Interviewer: The target is a thioesterase domain-containing protein from Pseudomonadota, possibly just one domain of it: MSETSAPPTRVDLAELSAMFEAVPYAKFLGVRLELKGDELTAILPYKDELIGNPMLPALHGGVVGALMELTAVAQIFLAQGGKKVPKVIDISIDYLRSGRPVDTYARAHVTKLGRRIANVRVEAWQFDRADPIAALHGHFLIKSDEGAV

The starting design is a minibinder: GEEKKISVKAKGKKSSISVELIVEKLKDDKDGDPIYRVTLKVLFDGDDEDDEELIKAFLKKFRKAAEKAKDSDDLEEIMFVDQYLEFEGFLLR

How does it sit?

Designer: The binder's third strand pairs with a target strand, with backbone hydrogen bonds from binder Tyr36, Val38, Leu40 and Val42 to target Tyr95, Ile93, Ile91 and Ile89, respectively. Binder Arg37 forms a salt bridge with target Asp94, and Met79, on the binder's second helix, rests against target Tyr95. All structures and outcomes here are computed, with no affinity measurements behind them.

Interviewer: What's the verdict on Asp29→Asn with Thr39→Asn?

Designer: Predicted beneficial, so this candidate becomes the template for further mutations. Asn29, on the second strand, gains a hydrogen bond to the backbone of target Leu96. Asn39 hydrogen-bonds to target Ser92, where threonine only packed. Binder Asp31 also gains a salt bridge with target Arg97. Amides seem to suit these polar partners, though neither mutation can be credited alone.

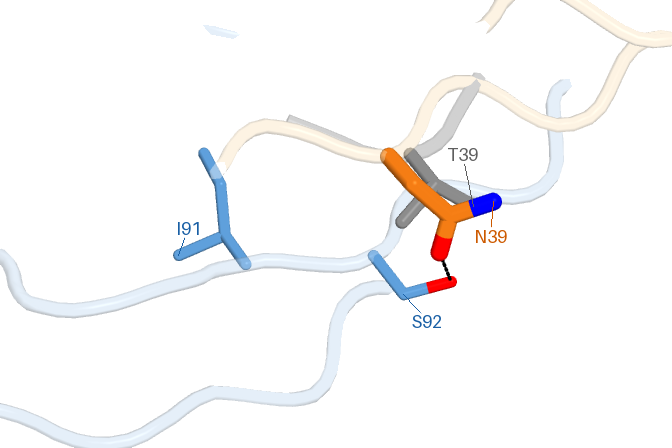
Thr39→Asn near target Ile91 and Ser92, with the old side chain gray, the new one orange and target residues blue. Here and below, any dashes link polar atoms that lie close in one sampled model; the text follows the consensus of the predictions, so the two can differ.

Interviewer: What happens to binding with Glu88→Lys and Phe90→Asn in the second helix?

Designer: It is predicted to stay about level, so the template stands. Lys88 makes a new salt bridge with target Glu69. Asn90 gives up phenylalanine's packing against target Glu69, Leu70 and Val73, although binder Phe87 takes over some of it. Gains and losses may cancel.

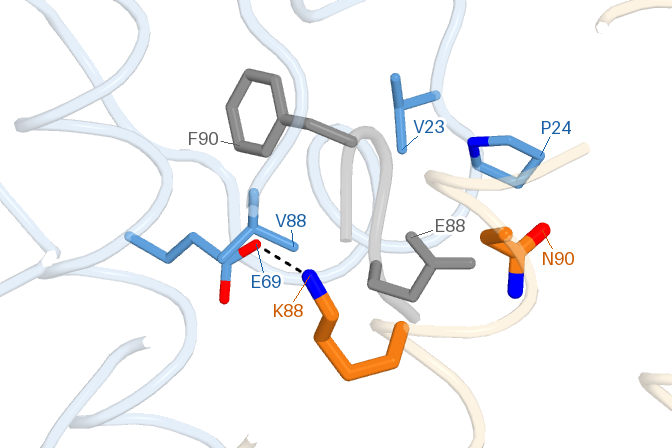
Phe90→Asn and Glu88→Lys near target Val23, Pro24 and Glu69, with the old binder laid onto the new pose.

Interviewer: Choose a label for Ile78→Gln, Met79→Ile and Asp82→Ser: beneficial, detrimental or neutral.

Designer: Beneficial in the prediction, and all three carry forward. None of these helix positions holds a steady contact in the template. Now the pose shifts: Gln78 meets target His60 and hydrogen-bonds to the Gly61 backbone, Ile79 packs against target Tyr95, and Ser82 hydrogen-bonds to target Tyr25 and the Gly62 backbone. Together they appear to seat the helix more closely.

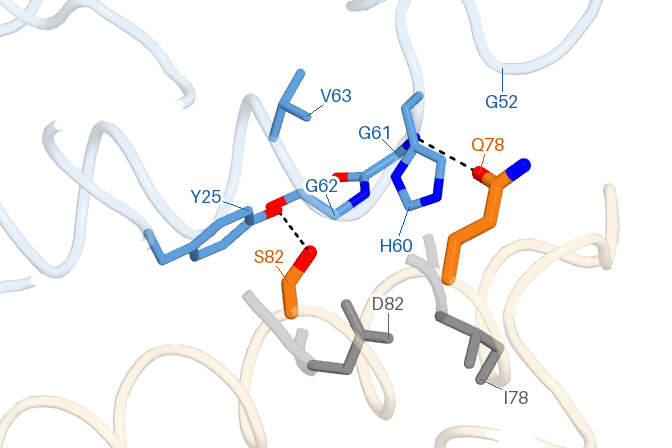
Asp82→Ser and Ile78→Gln near target Tyr25, His60, Gly61 and Gly62, with the old binder laid onto the new pose.

Interviewer: Do Asp47→Lys and Leu85→Glu improve or worsen binding?

Designer: They are predicted to worsen it, and are dropped. Loop position 47 has no lasting target contact either way. Glu85 lies against target Tyr25 as leucine did, so the cost may come from putting a charge against an aromatic ring.

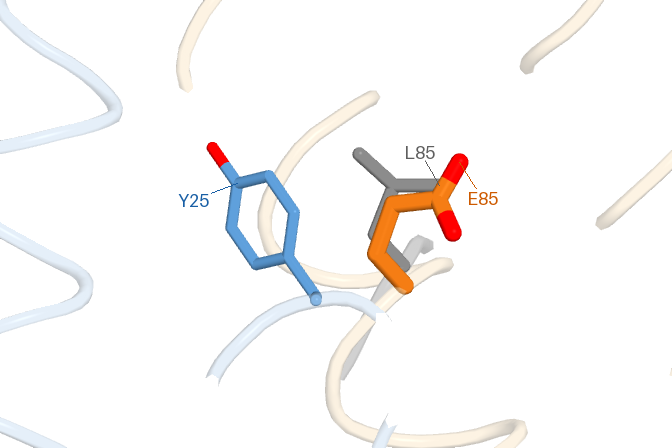
Leu85→Glu beside target Tyr25.

Interviewer: Do Val38→Leu, Leu75→Val and Ile79→His improve recognition of the target?

Designer: No, predicted recognition worsens, so the template stays. Leu38 keeps valine's contacts along the strand. The shorter Val75 no longer reaches target Gly61, and His79 trades packing on target Tyr95 for a hydrogen bond to it and contact with Gly65. Lost nonpolar packing is a plausible cause.

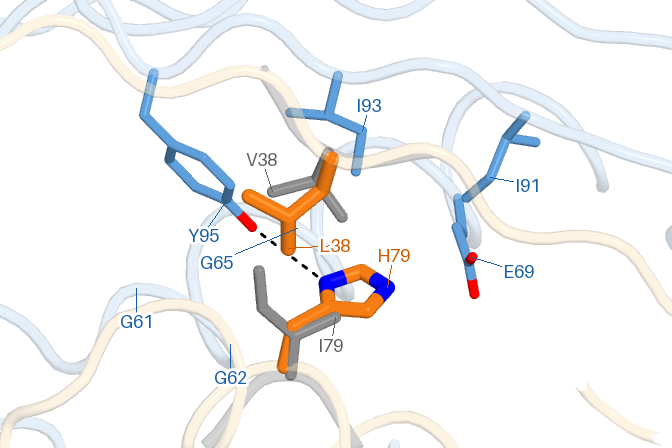
Val38→Leu and Ile79→His near target Gly65, Ile93 and Tyr95.

Interviewer: Your verdict on Arg37→His, Leu40→His and Lys41→Arg, all in the pairing strand?

Designer: Strongly detrimental by prediction, and none is kept. His37 replaces the salt bridge to target Asp94 with hydrogen bonds to Ser92 and Asp94. His40 keeps leucine's contacts but puts a polar ring against nonpolar target Ile91. Either could outweigh Arg41's closer contact with target Asp90.

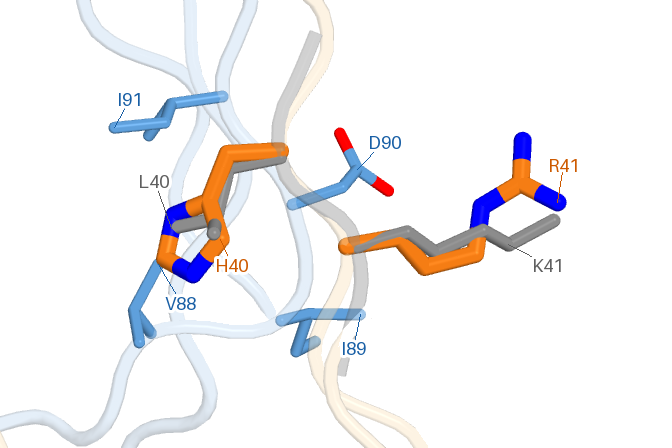
Leu40→His and Lys41→Arg near target Val88, Ile89, Asp90 and Ile91.

Interviewer: How does binding respond to Ile79→His with Leu85→Ile?

Designer: It is predicted to deteriorate, so we keep the template. Ile85 still packs on target Tyr25, but His79 only grazes target Tyr95, and binder Ser82 loses its hydrogen bonds. Both candidates with His79 fare worse, suggesting that isoleucine fits better, though histidine never appears alone.

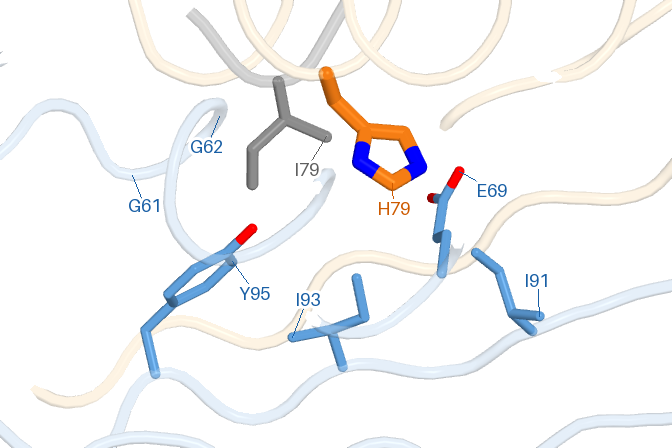
Ile79→His near target Gly62 and Tyr95.

Interviewer: Which label fits Tyr36→Asn with Arg93→His?

Designer: Predicted neutral, and the template is unchanged. Asn36 keeps the backbone hydrogen bond to target Tyr95, which needs no particular side chain. In the binder's terminal loop, His93 swaps a glancing contact with target Val85 for a hydrogen bond to the Ala22 backbone, without evident benefit.

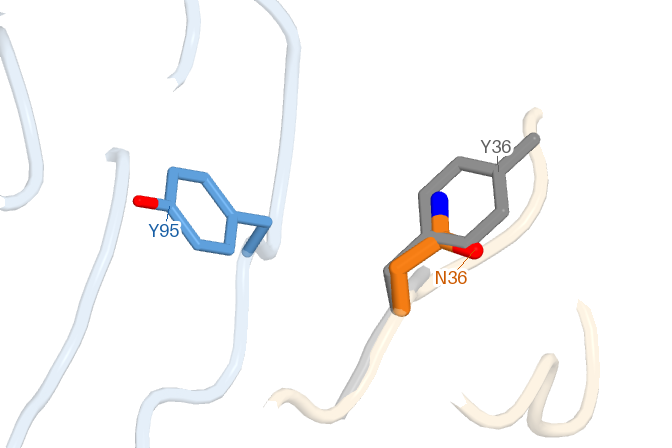
Tyr36→Asn beside target Tyr95.

Interviewer: Is binding better or worse with Val38→Ser, Leu40→Phe and Ser82→Ala?

Designer: Better, the prediction says, and this becomes the template. Ser38 and Phe40 keep their backbone pairing but lose packing on target Tyr95 and Ile91, respectively. Ala82 sheds serine's hydrogen bonds while staying against target Tyr25 and Gly62. The contacts don't explain the gain, but those hydrogen bonds seem dispensable.

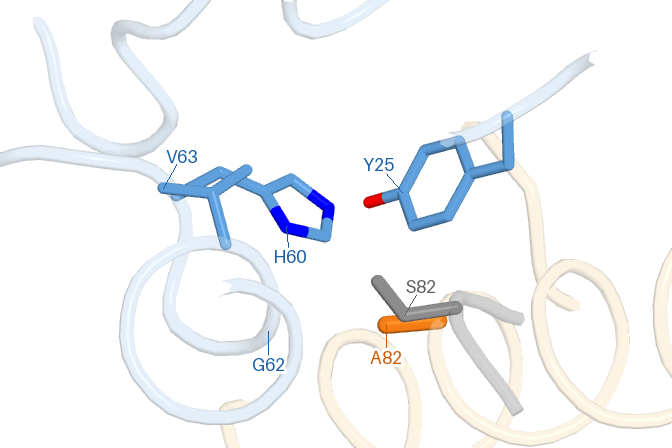
Ser82→Ala near target Tyr25 and Gly62.

Interviewer: Does recognition improve with Phe40→Met and Leu92→Met?

Designer: No, it is predicted to worsen sharply, and both are discarded. Met40 actually adds packing on target Val88 and Ile91, while Met92, at the helix end, loses only a faint touch on target Lys87. The contacts leave so large a drop unexplained.

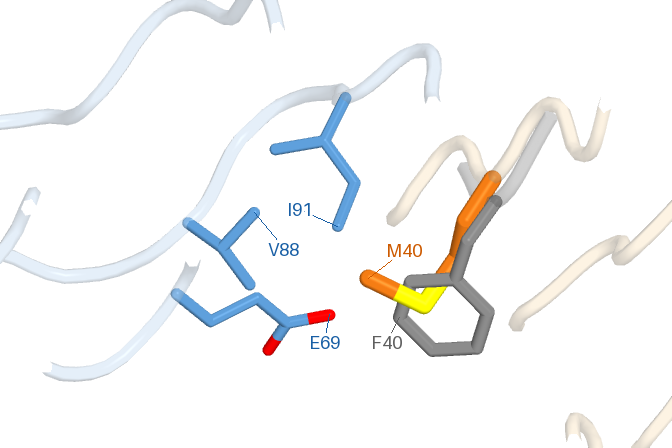
Phe40→Met near target Val88 and Ile91.

Interviewer: And the verdict on Phe40→Leu with Gln78→Trp?

Designer: Predicted to be strongly detrimental, so neither stays. Leu40 regains packing on target Ile91. Trp78 still touches target His60 but loses glutamine's hydrogen bond to Gly61, and binder Leu75 loses Gly61 too. The bulky ring may unseat the helix, though giving up Phe40 could also contribute.

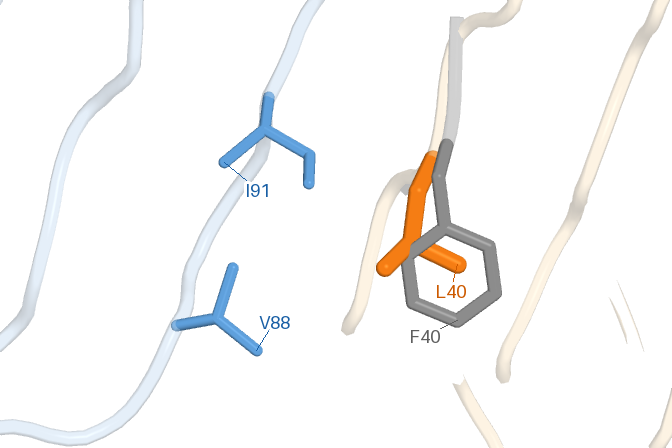
Phe40→Leu near target Val88 and Ile91.

Interviewer: What do Val42→Leu, Ala82→Asp and Phe90→Met do to binding?

Designer: Predicted binding deteriorates, and the template holds. Leu42 loses packing on target Val88. Of phenylalanine's target partners, Val23, Leu70, Val73 and Val85, Met90 retains only Val73. Asp82 adds hydrogen bonds to target Tyr25 and the Gly62 and Val63 backbone, but these may not repay the lost packing or the cost of burying a charge.

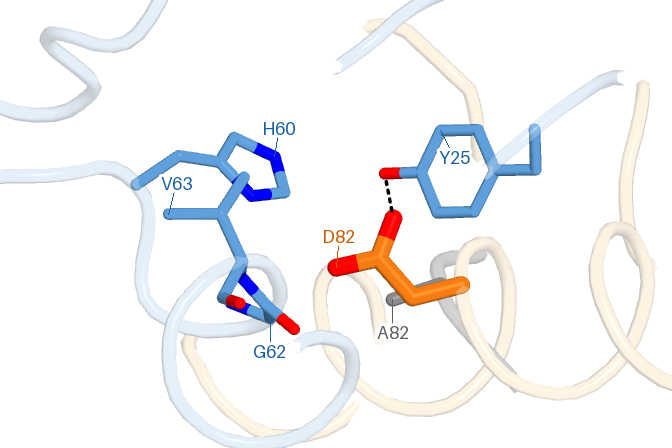
Ala82→Asp near target Tyr25, Gly62 and Val63.

Interviewer: How would you label Asp47→Lys with Glu86→Val?

Designer: Predicted beneficial, and both enter the template. Val86 keeps the helix's packing against target Tyr25, Ala66 and Glu69 while removing a negative charge beside Glu69. Binder Phe40 now packs on target Ile91 too. Lys47 remains out of contact and also appeared in a losing candidate, so relieved repulsion at position 86 is the likelier explanation.

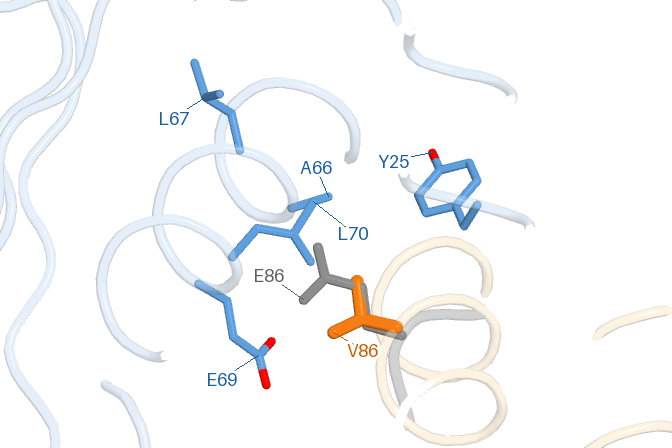
Glu86→Val near target Tyr25, Ala66 and Glu69.

Interviewer: Do Ile35→Met, Phe40→Ala and Gly89→Ser help or hurt?

Designer: They hurt predicted binding and aren't kept. Met35 still packs on target Leu96, and Ser89 in the helix sits closer to target Val23, but binder Ala82 loses target Tyr25. Ala40 still touches target Ile91, though its methyl group presumably fills much less space than the ring.

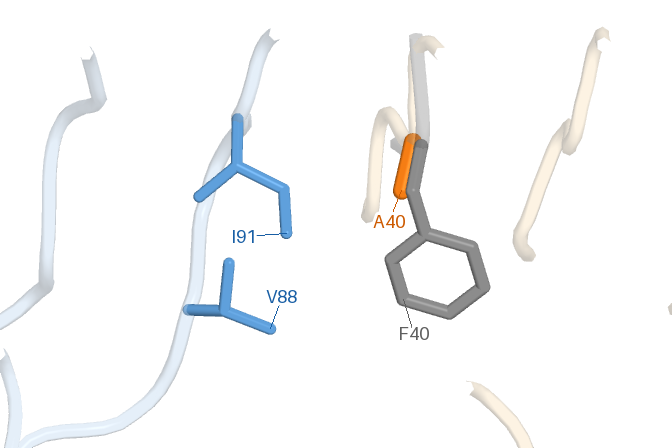
Phe40→Ala near target Val88 and Ile91.

Interviewer: Do Phe40→Ala and Asp48→Asn give better recognition?

Designer: No, predicted recognition worsens, leaving the template in place. Loop position 48 makes no steady contact before or after, and Ala40 keeps the same target partner, Ile91. Binder Glu49 gains a salt bridge with target Arg116, while binder Lys30 nears the like-charged target Arg97. Both Ala40 candidates lose, which suggests the ring matters without isolating it.

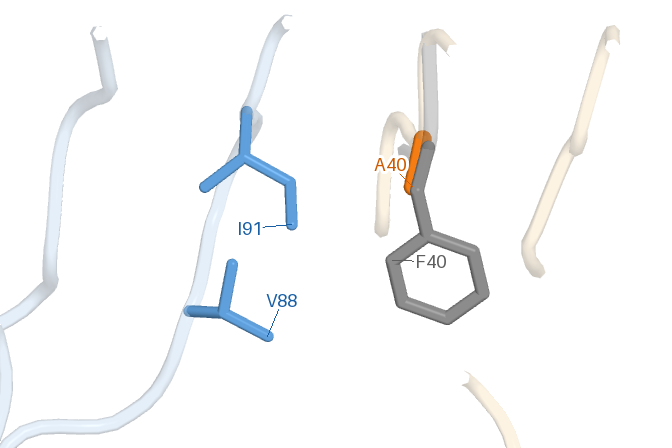
Phe40→Ala beside target Val88 and Ile91.

Interviewer: Which design is best overall?

Designer: The candidate that added Asp47→Lys and Glu86→Val. Relative to the start, it also carries Asp29→Asn, Val38→Ser, Thr39→Asn, Leu40→Phe, Ile78→Gln, Met79→Ile and Asp82→Ala. It is predicted to bind far better, with a confidently modelled interface.

Its sequence is: GEEKKISVKAKGKKSSISVELIVEKLKDNKDGDPIYRSNFKVLFDGKDEDDEELIKAFLKKFRKAAEKAKDSDDLEEQIFVAQYLVFEGFLLR

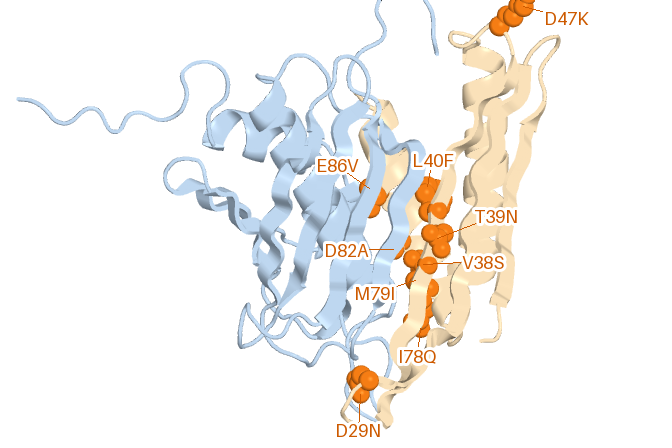
The whole final complex, with the target pale blue, the binder pale orange and side chains that differ from the start as orange spheres.

Interviewer: So what does this target want from a binder?

Designer: The predictions favor a paired strand backed by a close-fitting helix. Binder positions 36, 38, 40 and 42 supply the backbone pairing, with phenylalanine preferred at 40 beside target Ile91. Polar partners complete that edge: binder Arg37 for target Asp94, Asn39 for Ser92, Asn29 for the Leu96 backbone and Asp31 for Arg97.

On the helix, they favor binder Gln78 for the target's Gly61 backbone, Ile79 against target Tyr95, a small uncharged residue at 82, and nonpolar Leu85 and Val86 around target Tyr25. Binder Phe90 covers the nonpolar patch at target Leu70 and Val73, though one candidate stays level without it.

They disfavor acidic residues at binder positions 82, 85 and 86, histidine at 79, tryptophan at 78, and replacing Phe40. Since the mutations come in groups, each of these preferences is an inference.